The target was a secreted protein from Xanthomonadales, possibly a single domain of it.

Target sequence: MATIDSFVPAGSKALDTQRGDLTGAGHSDALVVISPPATGNEKLGEGQPRRVLLLTQNADGSVQKAAENNRIVPCARCGGLAGDPYAFSRVQPGQFTISISGGSRERWADDFTFKYSADKQTWLLDKVVRDLSDTETEQHNTLELTDKDFGTVTFQDFDPVTLKKVAALDEAGAQKQN

Starting binder sequence: GIEEFLKIIKPYVSPEDYEEAKKVLEEVEEVLSRGGSREEKNEVREKAKFIYRVLNRGPLPQEAVEFMMSILRALQ

Structure prediction before any mutation:
């Protein structure tokens, strides 16, 4: 009988485990963020990305892996001078959100929300909120994306590098509209 | 602010989690109020992320979730 712990390989760690109803069907499911083993010698920007697992509960109370993604959550040292880019996740009935952030002088933050599609029997990207800010000038830009921008994308296939980017910040702090 | 956030979450979390969240957010407020260094902000940001992961295991009002996100942004 598979439990949540059985999906965490030896040497890896469950950085975050969020229990909840991932499909909206009332089951006790789980979202697990797995950090791979660290060597201790990683430099800024080095390391393997985290795996995000979606585990759904079977009728007998065991769990099975329904999906995974290793492109959403960067490595521990991949968030720039702001530190570990993983912030948190939240599970709600039939949906979940993963939050990441990073940068140095310019700080970025992304929230990715996925919703369960009964028709496709999988989770689809539903909404993305991207923020970009400059810690010295306090300028910021925000970009909200929906399926009208990215189309139909499953959680398993999603790669944040494919998304539209937030508009660059002005160096002097001024914003002009055309 | 922090005081209002703590009132909001109190019925939804264990006393132990409430006290830890209070401790962490008071530390966050202290660092932010004096304009703490990047290293100090990074340290309290990691503590805030950890406690937020714990709080997110329960049913929280959306207002509380939005506050948690705003704090992490302020600590960047």
């Amino acid at each position: 009988m598979a439990t949540i712990d059985s999906f965490v390989p030896a040497g890896s760690k469950a950085l975050d485990t969020q229990r909840g109803d991932l499909t909206g069907a009332g089951h006790s499911d789980a979202l697990v963020v797995i950090s791979p083993p660290a060597t201790g010698n990683e430099k800024l920007g080095e390391g393997q990305p985290r795996r995000v697992l979606l585990l759904t509960q079977n009728a007998d109370g065991s769990v099975q892996k329904a999906a995974e993604n290793n492109r959403i959550v960067p490595c521990a040292r991949c968030g720039g001078l702001a530190g570990d880019p993983y912030a948190f996740s939240r599970v709600q009935p039939g949906q979940f959100t993963i939050s990441i952030s990073g940068g140095s002088r310019e700080r970025w933050a992304d929230d990715f929300t996925f919703k369960y599609s009964a028709d496709k029997q999988t989770w689809l990207l539903d909404k993305v909120v991207r923020d970009l800010s400059d810690t010295e000038t306090e300028q910021h830009n925000t970009l909200e994306l929906t399926d009208k921008d990215f189309g139909t994308v499953t959680f398993q296939d999603f790669d944040p590098v494919t998304l539209k980017k937030v508009a660059a910040l002005d160096e002097a702090g001024a914003q002009k509209q055309n | 602010g922090i005081e209002e956030f703590l009132k909001i979450i109190k019925p939804y979390v264990s006393p132990e989690d409430y006290e830890e969240a209070k401790k962490v957010l008071e530390e966050v407020e202290e660092v932010l109020s004096r304009g703490g260094s990047r290293e100090e902000k990074n340290e309290v940001r990691e503590k805030a992320k950890f406690i937020y992961r714990v709080l997110n295991r329960g049913p929280l009002p959306q207002e509380a979730v939005e506050f948690m996100m705003s704090i992490l942004r302020a600590l960047q």

All structures and changes in binding described here were predicted by computation, and none was measured.

## Design 1: R53K

Arg53, on the binder's third helix, packed against target Asp16, Tyr86 and Phe88. It hydrogen-bonded to the backbone of Tyr86 and Ala87 and, through its own backbone, to Gln18. R53K seemed to diminish predicted affinity sharply, and the starting design remained the incumbent. No reliable binding mode was found. Lysine kept the charge, so the loss probably reflected arginine's longer reach and its flat guanidinium group, which can donate several hydrogen bonds at once.

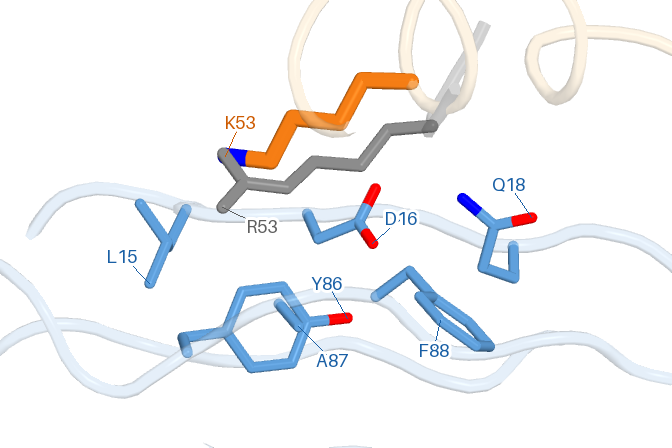
R53K near target Asp16, Gln18, Tyr86, Ala87 and Phe88, with the old side chain in gray, the new one in orange and target residues in blue. Throughout, dashed lines are the polar contacts of just the one model drawn; some don't hold up in repeat predictions, and the text doesn't count them.

## Design 2: N56G and L72E

Binder Asn56, on helix 3, hydrogen-bonded to and packed against target Arg90, while Leu72, on helix 4, rested on target Phe88. In our computational screen, the pair was predicted to weaken binding greatly. The variant could not be placed on the target with confidence. Glycine removed a side chain and glutamate put a charge against an aromatic ring, so either could have been responsible.

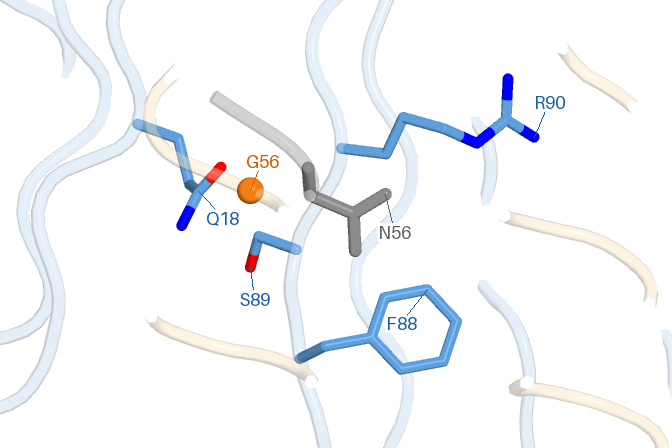
N56G near target Gln18, Phe88, Ser89 and Arg90.

## Design 3: N56M

Binder Asn56, with its hydrogen bond and packing to target Arg90, was next mutated alone. Checked in silico, N56M looked like an upgrade and became the incumbent. Met56 packed against both Arg90 and Phe88 of the target. Binder Gln62 gained a hydrogen bond to Arg90, while the backbone of binder Gly58 lost one. The longer, nonpolar side chain probably helped by covering more of Phe88, with Gln62 supplying a polar partner for Arg90.

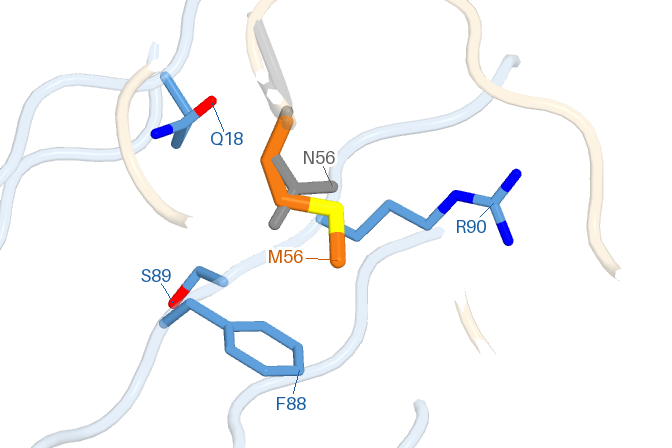
N56M near target Gln18, Phe88, Ser89 and Arg90.

## Design 4: L60F and V65H

Both positions contacted target Arg90: binder Leu60, in the loop after helix 3, through a backbone hydrogen bond, and Val65, on helix 4, through packing. The mutations seemed to reduce predicted affinity severely and were discarded. The modelled complex was too uncertain to assign contacts. Two rings in place of aliphatic side chains may have crowded Arg90 or displaced the loop, but their effects were not separated.

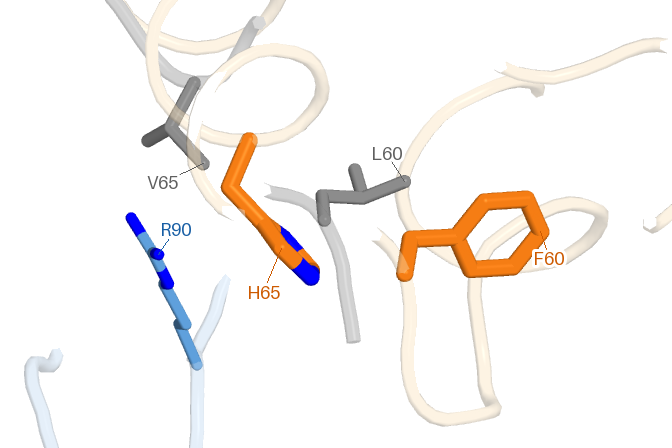
L60F and V65H near target Arg90.

## Design 5: R45E and E46D

On binder helix 3, Arg45 packed against target Ala82 and hydrogen-bonded to its backbone, while lying near the like charge of target Arg107. Binder Glu46 only grazed target Asp84. The screen predicted much weaker binding, and the incumbent stood. No dependable binding mode emerged. Although Glu45 might have complemented Arg107, it could not donate a hydrogen bond to a backbone carbonyl. That was a plausible cost, though E46D may also have contributed.

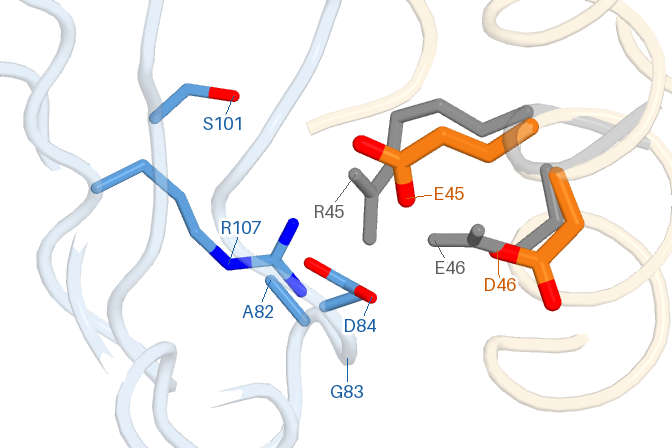
R45E and E46D, laid onto the earlier design's pose, near target Ala82, Gly83, Asp84, Ser101 and Arg107.

## Design 6: R38Y and R53Y

In the incumbent, Arg38 of helix 3 made only glancing contact with target Leu81 and Arg107. Binder Arg53 retained its network with target Asp16, Gln18, Tyr86, Ala87 and Phe88. In silico, the two tyrosines amounted to a major downgrade. The binder's placement became uncertain. Given design 1, losing Arg53 was the likelier cause, since neither lysine nor tyrosine reproduces a guanidinium group's hydrogen bonding. An effect of R38Y could not be excluded.

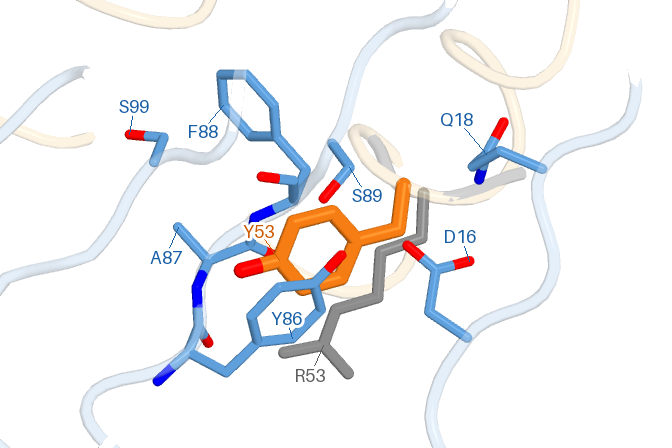
R53Y, laid onto the earlier design's pose, near target residues including Asp16, Gln18, Tyr86, Ala87 and Phe88.

## Design 7: N42D

Asn42, on binder helix 3, hydrogen-bonded to the backbone of target Leu81. N42D seemed to enhance predicted affinity and was carried forward with N56M as the incumbent. Asp42 exchanged that bond for a salt bridge with target Arg107. With almost no change in size, it placed a negative charge in a region where binder Arg45 lay near Arg107, which probably offset some repulsion.

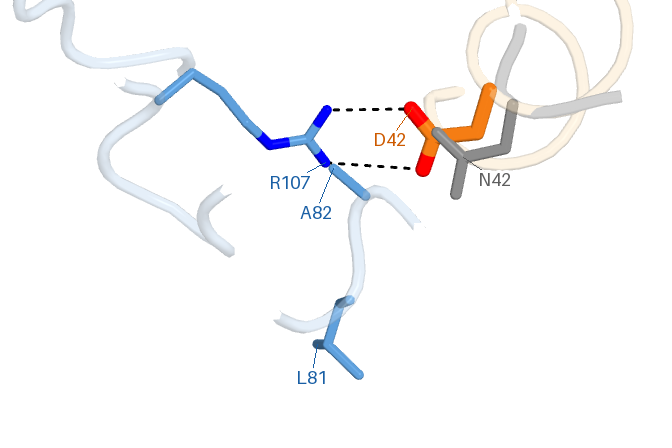
N42D near target Leu81, Ala82 and Arg107.

## Design 8: D42V and V65I

Binder Asp42 formed the salt bridge with target Arg107, and binder Val65 packed against target Arg90. In our screen, these mutations were predicted to weaken binding substantially, and neither was kept. Val42 rested on target Ala82, Ile65 still contacted Arg90, and binder Arg45 lost its hydrogen bond to the Ala82 backbone. A small hydrophobic contact was probably poor compensation for the two polar interactions, although V65I was not assessed alone.

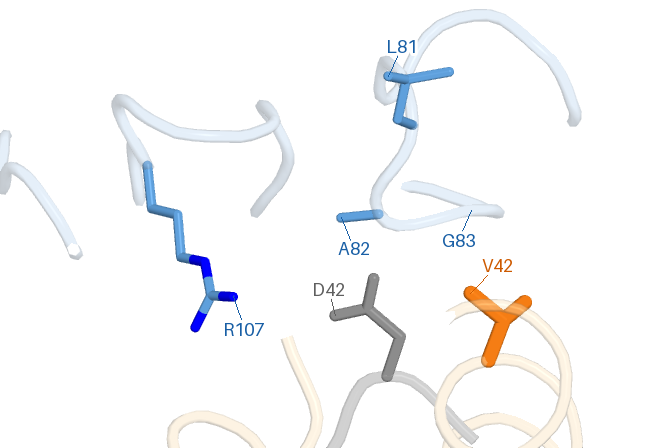
D42V near target Leu81, Ala82, Gly83 and Arg107.

## Design 9: S33F and R38K

Ser33, on binder helix 2, had no persistent contact with the target. Binder Arg38 now packed against target Thr135, close to the like charge of Arg107. Checked in silico, the pair looked like a large step down. Lys38 nevertheless formed a hydrogen bond with Thr135 and a salt bridge with target Glu136, while Phe33 made no lasting contact. The backbone of binder Arg57 gained a hydrogen bond to target Gln18, and binder Gln76 lost one to the backbone of target Trp108. These exchanges did not readily explain so large a decline.

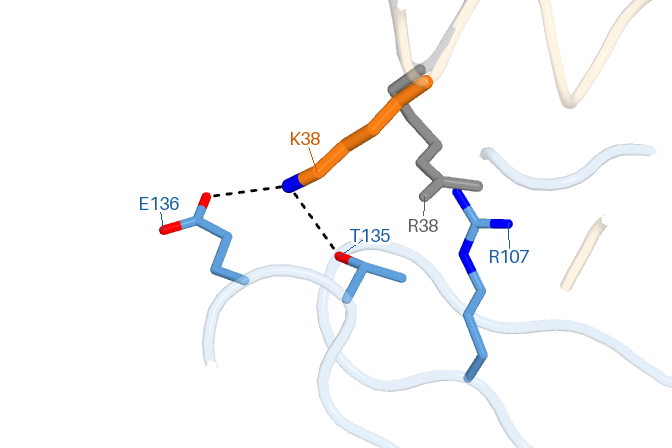
R38K near target Arg107, Thr135 and Glu136.

## Design 10: M69F

Met69, on binder helix 4, packed against target Phe88. M69F seemed to lower predicted affinity and was not retained. Phe69 contacted the same residue, so no partner was gained or lost. Flexible methionine may have fitted around the target's ring better than a second, rigid ring could.

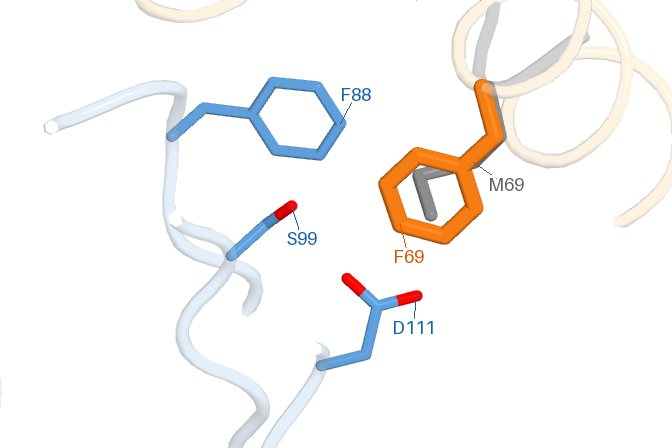
M69F near target Phe88, Ser99 and Asp111.

## Design 11: E46R

Glu46, on binder helix 3, lay at the margin of the interface, just brushing target Ala82 and Asp84. In the screen, E46R was predicted to weaken binding drastically. No credible complex was obtained, even though arginine might have paired with Asp84. The old contacts did not account for this. One possibility was that Glu46 balanced the nearby positive charges of Arg45 and Lys49 on its own helix.

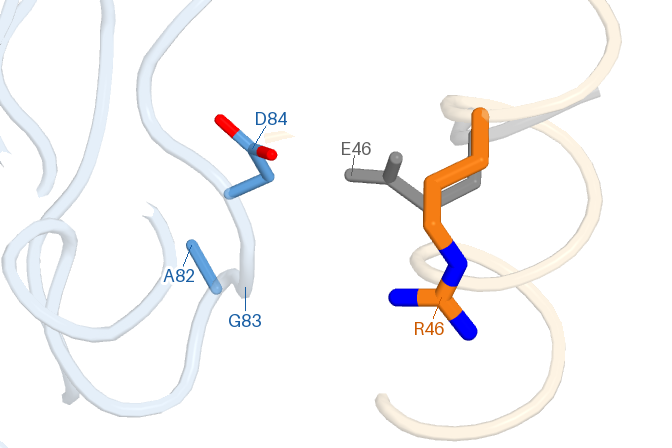
E46R, laid onto the earlier design's pose, near target Ala82, Gly83 and Asp84.

## Design 12: L72E and R73Y

On binder helix 4, Leu72 packed against target Phe88 and Arg73 formed a salt bridge with target Asp131. The computed result was a steep downgrade, leaving the incumbent in place. The variant had no well-defined position on the target. As in design 2, a carboxylate beside Phe88 was probably unfavorable, but tyrosine also removed the charge that paired with Asp131, so neither mutation could be singled out.

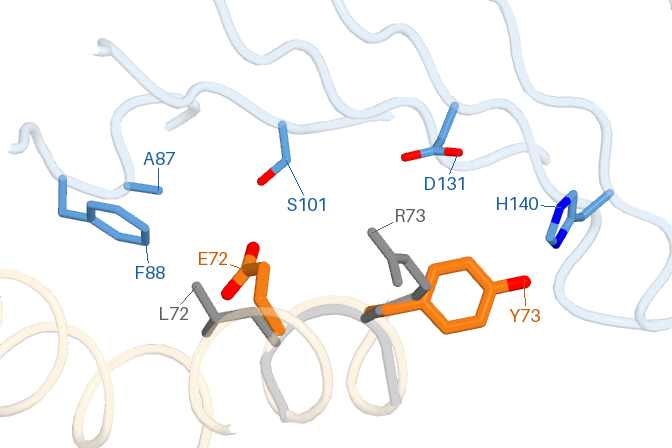
L72E and R73Y, laid onto the earlier design's pose, near target Ala87, Phe88, Ser101, Asp131 and His140.

## Design 13: E26D and R38K

Glu26, on binder helix 2, made no sustained target contact, and binder Arg38 lay against target Thr135 near Arg107. The combination seemed to diminish predicted affinity and was set aside. Lys38 again formed a salt bridge with target Glu136, while Asp26 remained outside the interface. Both designs containing R38K thus fell behind despite this new ion pair. Lysine may have packed less well than arginine, but each design also carried a helix 2 mutation that could have affected the fold.

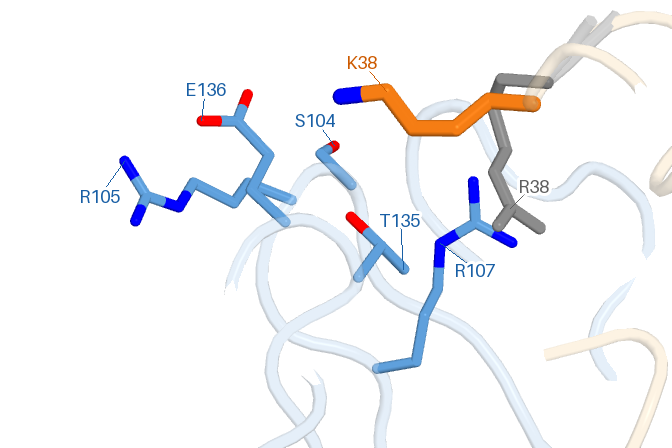
R38K near target Ser104, Arg105, Arg107, Thr135 and Glu136.

## Design 14: R73N

Binder Arg73, the salt-bridge partner of target Asp131, was mutated on its own. Our screen predicted that R73N would weaken binding severely. The binding mode could no longer be assigned with confidence. Asparagine is short and neutral, and presumably could not replace the ion pair. Loss of the same bridge may therefore have been enough to explain design 12.

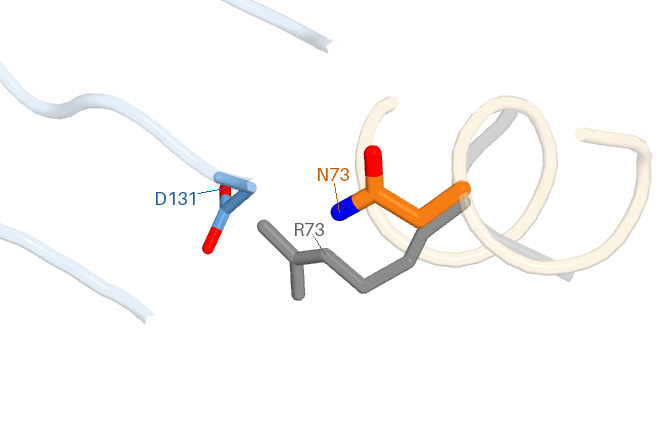
R73N, laid onto the earlier design's pose, near target Asp131.

## Design 15: E30K and G58Y

Neither Glu30, on binder helix 2, nor Gly58, in the loop after helix 3, had a stable contact with the target in the incumbent. Checked in silico, the pair looked like an upgrade and was adopted. Lys30 and Tyr58 made no consistent target contacts either, leaving the gain unexplained at the interface. An indirect effect on the binder's charge or loop conformation was possible, and neither mutation could be credited individually.

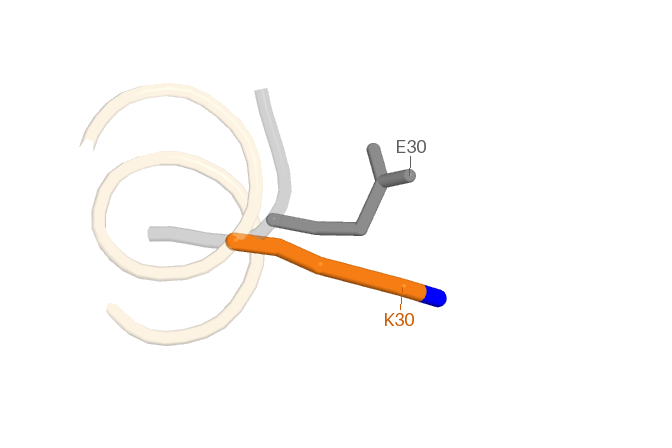
E30K, with no target residue close enough to be drawn.

## Final design and target preferences

Design 15 was the best overall, carrying E30K, N42D, N56M and G58Y. It was predicted to bind far better than the starting design, with a confidently modelled interface.

Final binder sequence: GIEEFLKIIKPYVSPEDYEEAKKVLEEVEKVLSRGGSREEKDEVREKAKFIYRVLMRYPLPQEAVEFMMSILRALQ

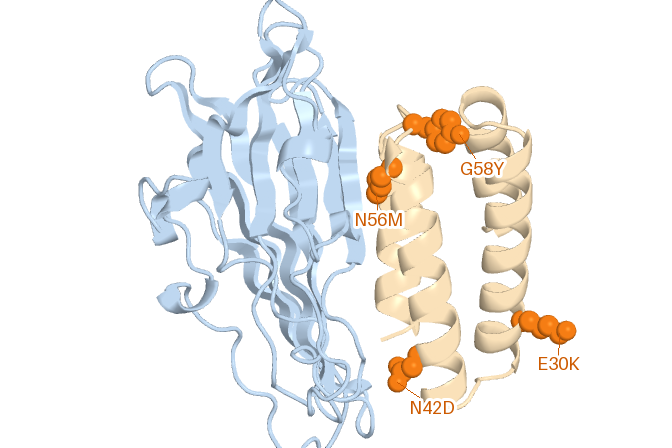
The final complex, with the target in pale blue, the binder in pale orange and side chains that differ from the start as orange spheres.

The predictions favored a binder that used helices 3 and 4 to surround target Phe88 with Tyr52, Met56, Met69 and Leu72. Methionine was preferred to asparagine at position 56 and to phenylalanine at 69. The nearby target Arg90 was met by packing from binder Met56 and Val65 and by hydrogen bonds from Gln62 and the Leu60 backbone.

Around this patch, the predictions favored specific polar side chains on the binder: arginine at 53 for the backbone of target Tyr86 and Ala87, arginine at 73 for target Asp131, and aspartate at 42 for target Arg107. Binder Arg45 and Lys49 hydrogen-bonded to the target backbone at Ala82, Asp84 and Tyr86, and Gln76 to that of Trp108, although none of the three was varied alone.

The clearest mutations to avoid were R53K, R73N and E46R, each predicted to be very costly by itself. Glutamate at 45 or 72, valine at 42, rings at 60 and 65, and lysine at 38 were disfavored only in combination with other mutations. Neither conserving a charge nor adding a salt bridge was enough to ensure better predicted binding.